# Mutating a minibinder against a Jeotgalibaca rhodanese domain protein

The surface covered by the binder was mostly helical, a patch of phenylalanine and leucine side chains bordered by lysines, glutamates and a glutamine. It belonged to a rhodanese domain-containing protein from Jeotgalibaca. All structures and binding outcomes here were computed, and none was measured in an experiment.

Target sequence: MKTFSDIEDHWVEPTISELVKRQIIHFEPSLLFYPEQKITTEQFVSWLVNSCHVRIANQWTYALEKGLAEDYDFVNREKPIERRQAARMVHDTLRIERKEKNEDDWAAAKKLTDLYSCRTCVQHISQVYVKGIIDPVKPTHFDVTGPLTHAEAAVILLRMIDTTKRNPRMKRENTIVNALTPDQATALFEEHKKAQLLDVRSQEEYQESHLPNSVSAPLETMSQLNLEKETPLVLYCQKGFKSQLAAELLIEAGYLHVYTIPGIGTFDYKRL

Starting minibinder, 72 residues: MSARDEEFLELLEEAREKLTNPFMQSFLDFLENYVKNNGASDDDFDDMEDVIEYLKEFVHRFGDEGFDPRDR

Modelled complex:
Amino acid sequence: MKTFSDIEDHWVEPTISELVKRQIIHFEPSLLFYPEQKITTEQFVSWLVNSCHVRIANQWTYALEKGLAEDYDFVNREKPIERRQAARMVHDTLRIERKEKNEDDWAAAKKLTDLYSCRTCVQHISQVYVKGIIDPVKPTHFDVTGPLTHAEAAVILLRMIDTTKRNPRMKRENTIVNALTPDQATALFEEHKKAQLLDVRSQEEYQESHLPNSVSAPLETMSQLNLEKETPLVLYCQKGFKSQLAAELLIEAGYLHVYTIPGIGTFDYKRL
Amino acid sequence: MSARDEEFLELLEEAREKLTNPFMQSFLDFLENYVKNNGASDDDFDDMEDVIEYLKEFVHRFGDEGFDPRDR
Repeated sequence: MKTFSDIEDHWVEPTISELVKRQIIHFEPSLLFYPEQKITTEQFVSWLVNSCHVRIANQWTYALEKGLAEDYDFVNREKPIERRQAARMVHDTLRIERKEKNEDDWAAAKKLTDLYSCRTCVQHISQVYVKGIIDPVKPTHFDVTGPLTHAEAAVILLRMIDTTKRNPRMKRENTIVNALTPDQATALFEEHKKAQLLDVRSQEEYQESHLPNSVSAPLETMSQLNLEKETPLVLYCQKGFKSQLAAELLIEAGYLHVYTIPGIGTFDYKRL
Repeated sequence: MSARDEEFLELLEEAREKLTNPFMQSFLDFLENYVKNNGASDDDFDDMEDVIEYLKEFVHRFGDEGFDPRDR
């Protein structure tokens, strides 16, 4: 299969090849793809309309009349598309052209710290996120007004039309705080040698007594925690309220695998 | 549901109006579910109030329009 010369060794090449095969992206031997260039709204809408299997002279007329784009998008079509614009256009194309129902359970999107920064975008961003079509730039940050590269836009469009390419969002540890039983925590520590057990009580409480192999990390120090985001973190406190809040704060800060166990005052760990 | 539980749920409703960050709302959902499913002892209520007060101080210091630890 012929492809753009500037992506022959690029990670996006399989995606572009499929989109060229589907006639969504135009290919000629003399063209370059420019995978890292910011995509304009004009180019994104062109690929979006091509994905609807229409061949018409005025793609903007089609997009505007169908409700896939708005007048603001046309007026600003030469500017880089914003991630919120792409989310809206993708979500509207799913509803209008592809007849794909909204996900009823979008609670996973609540971890995105900037979700409500654009109130009119909330439904669009929530849906494209939970459907696994548009990834956030960080685990808890969508980057609502940020740009997309050509490569990123291509991945988004392929995921919109091919559900097997979507990024699964049903991992509980990435979206909500998961409470573990002591046995489940033991299994986690056996599987993941870098996992850490954090006591979020005061330093004084930790010094008097604490769970074996735990590290003192009082609740007020959560913003200072500087571990690799992939590090599994298991939190406890006295009754579970402080550890639940600490877990929410760490998920907001981008930690990918955050768990709680029963509080040291609510479960008899000594019998273990 | 006891009168103590109803008082606490009113406190949570007040907190929800002041704490708009989605993760803070998720935490308040956790507390509400705990009370509705288990009730709250005097010790539980005191501990929950302490954590809610910590959240209110945090929001006062860093703002209510969304939390971004990179730039404050």

In the starting model, binder helices 2 and 3 formed most of the interface. Binder L31, Y34, D44, D47, M48 and V51 gathered around target F241, while binder F27, V51, Y54 and L55 met target L245. Each variant was built on the incumbent, the best design up to that point, and compared with it. All mutations were in the binder.

## 1. N21Y

The N21Y variant, set against the starting design, was predicted to be a much stronger binder. The binder's loop asparagine had hydrogen-bonded to target E252, whereas the tyrosine found no lasting partner. The binder shifted, bringing its F23 against target L249 and its P69 against target A253. The benefit may therefore have been indirect, arising from nonpolar packing elsewhere. N21Y was carried forward.

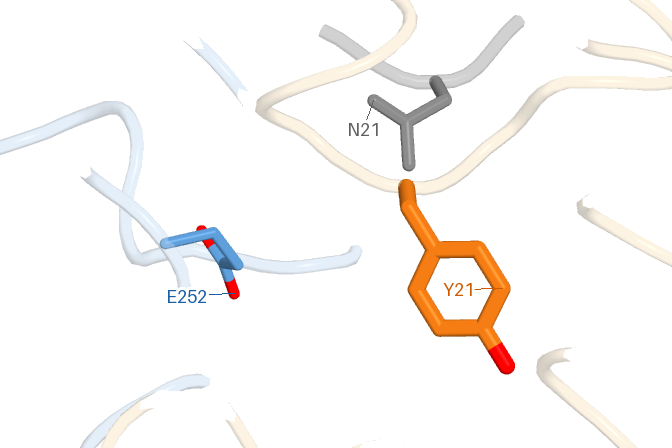
N21Y beside target E252, with the old side chain in gray, the new one in orange and the target's residue in blue. The close-ups each come from a single predicted structure, whose polar contacts are dashed; a bond that most other predictions lack is treated as absent in the text.

## 2. L55D+P69N

L55D+P69N rendered the binder far less potent in the prediction. Binder L55 had rested on target L245, and binder P69 on target E252 and A253. The variant could not be placed reliably on the target. Burying a carboxylate against a leucine is generally costly, which offered one explanation, although the loss of the loop proline could also have mattered. Neither mutation was kept.

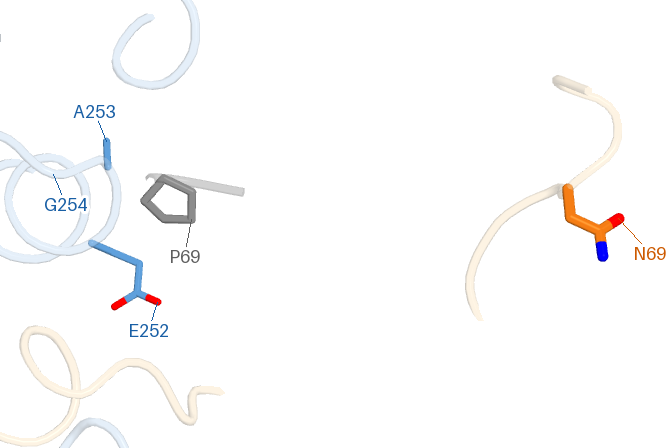
P69N near target E252, A253 and G254, with the variant superimposed on the earlier pose.

## 3. P22M+D44Y

The P22M+D44Y variant seemed, as modelled, to bind far less strongly than the incumbent. Binder P22 had made no persistent contact, but binder D44 had formed a salt bridge with target K239 and leaned on target F241. No trustworthy pose emerged afterwards. Tyrosine cannot supply that charge pair, a plausible cause that could not be separated from the proline replacement. The incumbent stayed.

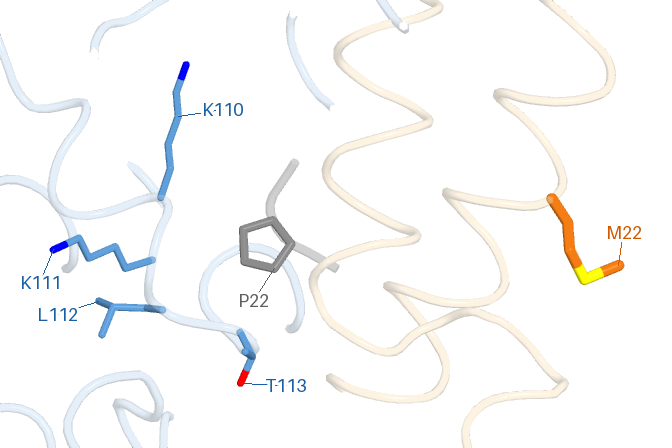
P22M near target K110, K111, L112 and T113, with the variant superimposed on the earlier pose.

## 4. E32D+M48L

Modelled in complex with the target, E32D+M48L was a weaker binder and was dropped. Binder position 32 had no stable contact with either acid, and position 48 touched target F241 as either methionine or leucine. In the shifted pose, binder D50 gained a salt bridge to target K242 while binder D47 lost one to target K239. Binder V51 left target L245, and binder Y54 traded target E220 for L249. These mixed changes gave no clear cause.

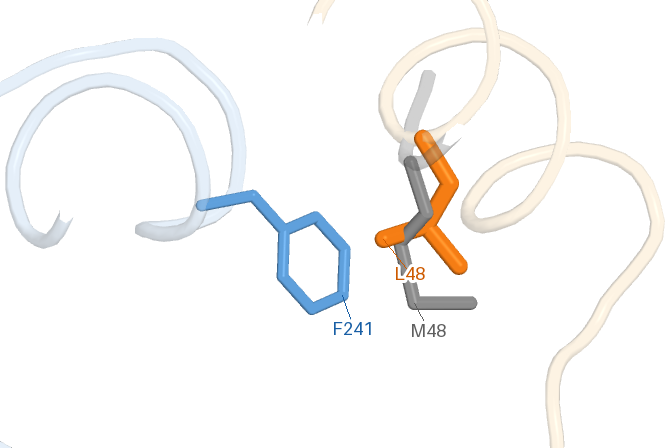
M48L beside target F241, with the old binder superimposed on the new pose.

## 5. S26N+Y54F

S26N+Y54F raised the predicted affinity. Binder S26 had hydrogen-bonded to target E248, which the asparagine only grazed. Binder F54 kept the tyrosine's contacts with target L219, E220 and L245, and a ring without a hydroxyl may have suited this leucine-rich site. As the pose moved, binder F23 reached target E248 and binder F30 reached target F241, while binder L31, F67 and P69 lost contacts. Neither mutation could be credited alone, and both joined the incumbent.

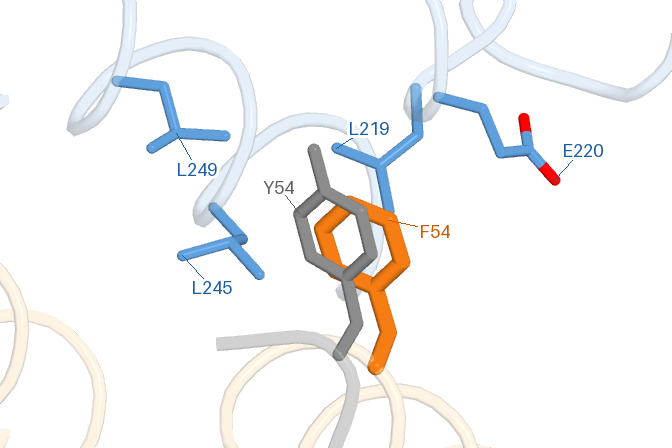
Y54F among target L219, E220, L245 and L249.

## 6. P22E+F30E

Set against the incumbent, P22E+F30E was computed to be a much weaker binder. Binder P22 had lacked a regular partner, whereas binder F30 had lain against target F241 and Q244. The variant's placement was too uncertain to read new contacts. Exchanging an aromatic ring for a charge beside the target's phenylalanine looked like the more damaging change. The pair was discarded.

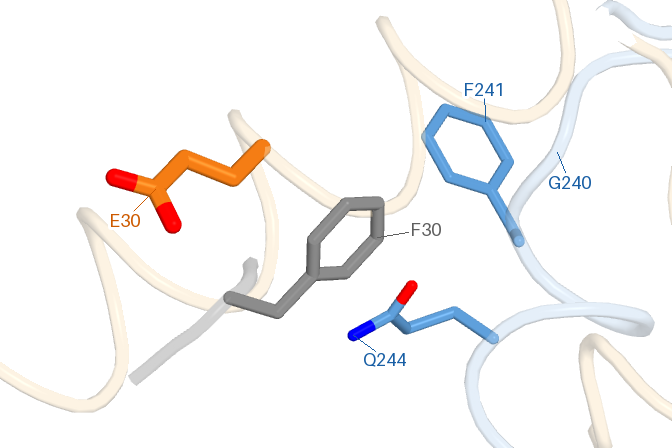
F30E near target G240, F241 and Q244, with the variant superimposed on the earlier pose.

## 7. Y34L+F54K

Y34L+F54K left the binder with far lower predicted potency. Binder Y34 had covered target F241, and binder F54 had covered target L219, E220 and L245. With both rings gone, no dependable pose was found. Leucine may have lacked the reach of tyrosine, and lysine may have brought a charge too near the target's leucines. The incumbent was unchanged.

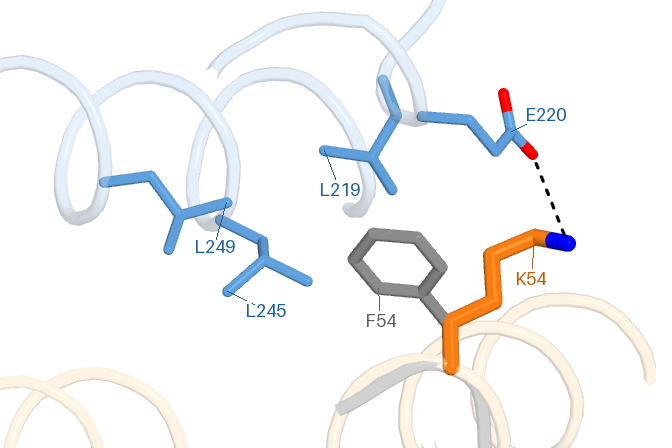
F54K with target L219, E220, L245 and L249.

## 8. L55A+D71E

The L55A+D71E variant appeared in the model to bind more strongly than the incumbent, and replaced it. Binder A55 still touched target L245, while binder loop position 71 made no sustained contact before or after. The pose adjusted so that binder M24 met target L245 and binder F30 left target F241. A smaller nonpolar side chain may have let the helices settle differently, though a contribution from D71E could not be excluded.

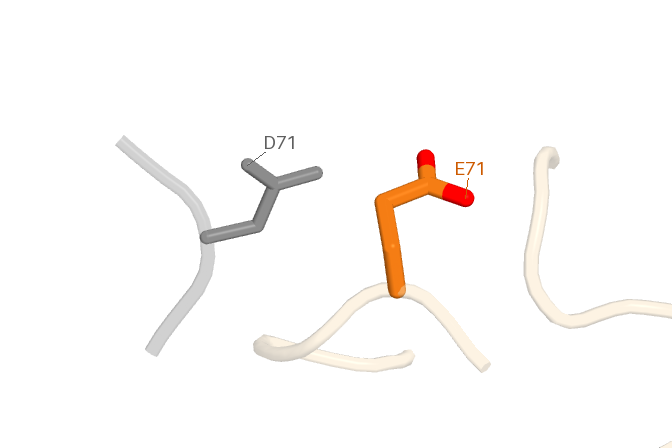
D71E, with the old binder superimposed on the new pose and no target residue near enough to draw.

## 9. F23Y+F30M

In its modelled complex, F23Y+F30M was a much weaker binder and was not retained. Binder Y23 kept the phenylalanine's contacts with target E248, L249 and E252. Binder M30 kept target Q244 and added target F241, which binder L31 also reached in the altered pose. The contacts did not explain the loss, and showed that touching more of the target need not improve a prediction.

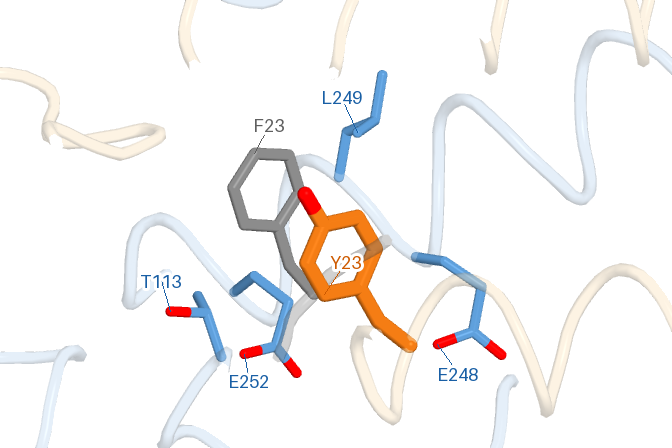
F23Y among target T113, E248, L249 and E252.

## 10. P22E+F58L

P22E+F58L kept the predicted affinity about the same, so the incumbent stood. Binder P22 had skimmed target K110 and T113, and the glutamate lay against target K111. Binder L58 held target L249 but gave up the phenylalanine's contact with target S223, while binder M24 and A55 slipped off target L245. The tolerance of P22E here pointed to F30E as the likelier problem in variant 6.

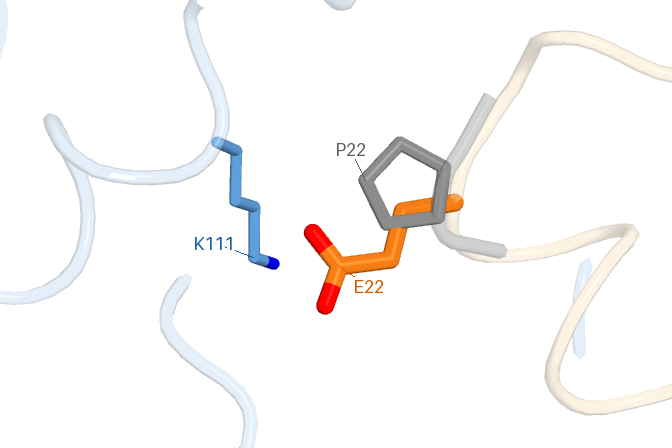
P22E beside target K111, with the old binder superimposed on the new pose.

## 11. F30Q+F54W

Compared with the incumbent, F30Q+F54W was predicted to be a far weaker binder and was set aside. Binder Q30 still met target Q244. Binder W54 retained target L219, E220 and L245 and added L249, but binder A55 lost target L245. The bulky indole may have displaced the helix, or glutamine may have replaced the ring's nonpolar surface poorly. As in variants 6 and 9, removing binder F30 accompanied a large loss, each time alongside another mutation.

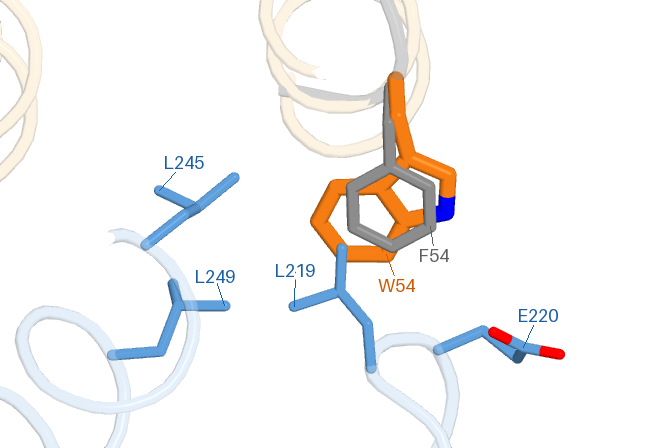
F54W among target L219, E220, L245 and L249, with the old binder superimposed on the new pose.

## 12. F23S+D43S

F23S+D43S made the binder neither more nor less potent in the prediction. Binder F23 had spread across target E248, L249 and E252, while the serine touched E248 and hydrogen-bonded to E252. Binder S43 formed a hydrogen bond to target K239, which the aspartate had only brushed. New polar contacts may have offset the lost ring at this charged border. The pair was not adopted.

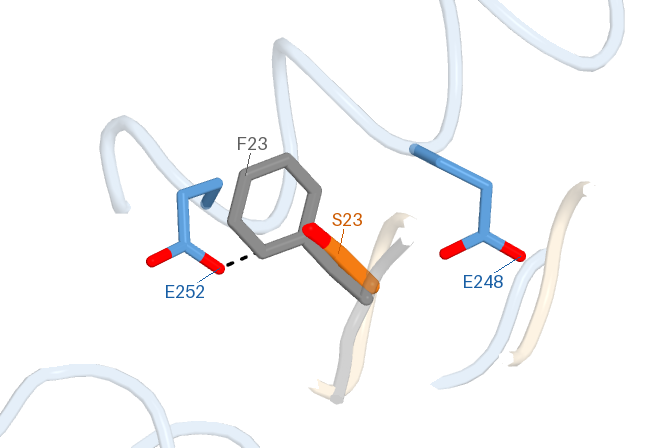
F23S beside target E248 and E252, with the old binder superimposed on the new pose.

## 13. D43S

The D43S variant seemed, by computation, to bind about as strongly as the incumbent, which remained in place. A glancing contact with target K239 again became a hydrogen bond, and binder A55 moved off target L245. Since D43S brought no clear gain alone, it had probably not masked a large penalty from F23S in variant 12.

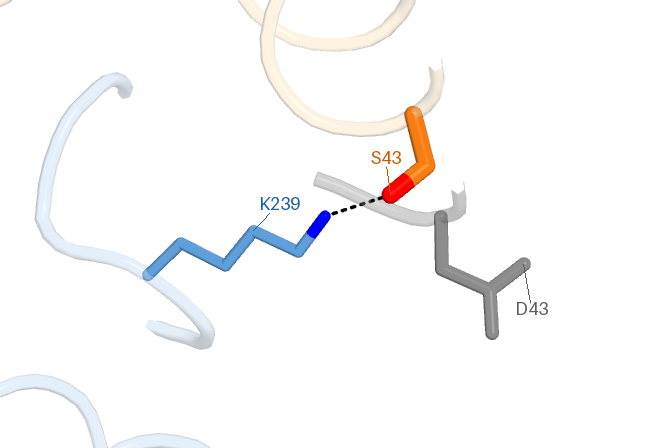
D43S beside target K239.

## 14. M48L

Modelled with the target, M48L was a much weaker binder and was rejected. Leucine still touched target F241, but the pose shifted, separating binder D44 from target F241 and binder A55 from target L245. Flexible, unbranched methionine probably fitted against the ring in a way that branched leucine could not. This single mutation also suggested a cause for the smaller loss in variant 4.

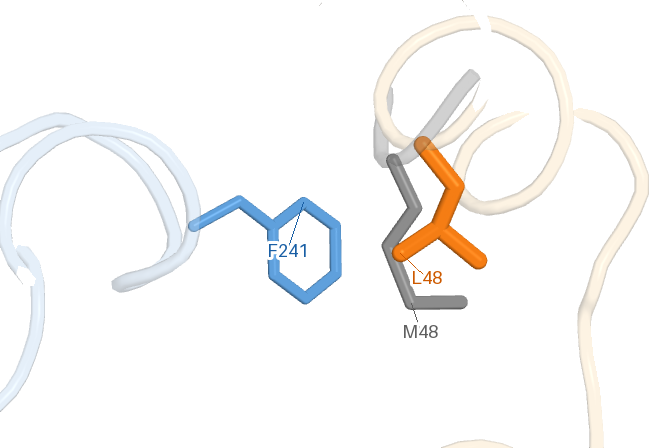
M48L beside target F241.

## 15. M24L+Y34F

M24L+Y34F left the computed affinity essentially unchanged. Binder L24 made only light contact with target L245, where methionine had packed, and binder A55 lost that same partner. Binder F34 stayed on target F241 as tyrosine had, suggesting that the hydroxyl was dispensable. The incumbent was retained.

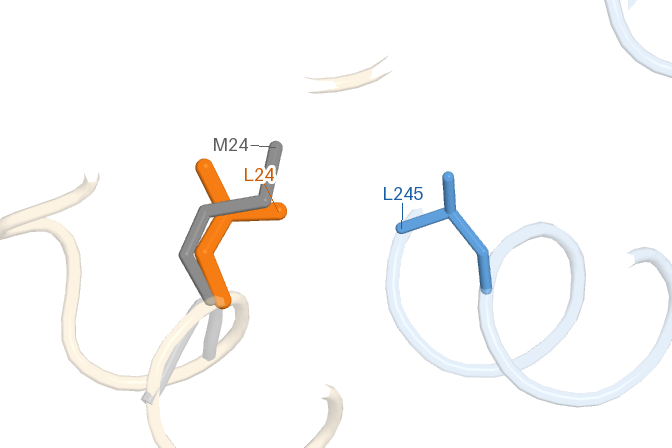
M24L beside target L245, with the old binder superimposed on the new pose.

## The resulting design

The best design was variant 8, carrying N21Y+S26N+Y54F+L55A+D71E. It was predicted to bind far more strongly than the start, and its interface was modelled with confidence.

Final sequence: MSARDEEFLELLEEAREKLTYPFMQNFLDFLENYVKNNGASDDDFDDMEDVIEFAKEFVHRFGDEGFDPRER

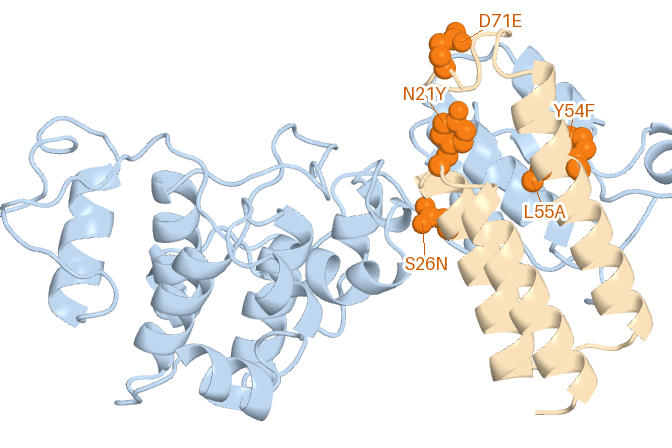
The whole final complex, with the target in pale blue, the binder in pale orange and the side chains that differ from the start as orange spheres.

## What this target wanted from a binder

The predictions favored well-fitted nonpolar packing around target F241 and L245. Against F241, they preferred methionine to leucine at binder position 48 and accepted tyrosine or phenylalanine at 34. Around L245, the best design placed binder M24, F27, V51, F54 and a small A55. Phenylalanine at binder position 30, against target Q244, appeared worth keeping, as did tyrosine at 21 despite its lack of a steady contact.

At the border, the favored model paired binder D44 and D47 with target K239 and binder D29 with target K110, and hydrogen-bonded binder N26 to target E248. Binder positions 22, 23, 24, 43 and 58 tolerated at least one replacement each.

The clearest mutation to avoid was M48L. On the less certain evidence of paired mutations, the predictions also disfavored charges at binder positions 30, 54 and 55, tryptophan at 54, and loss of the acid at 44 or the rings at 30 and 34.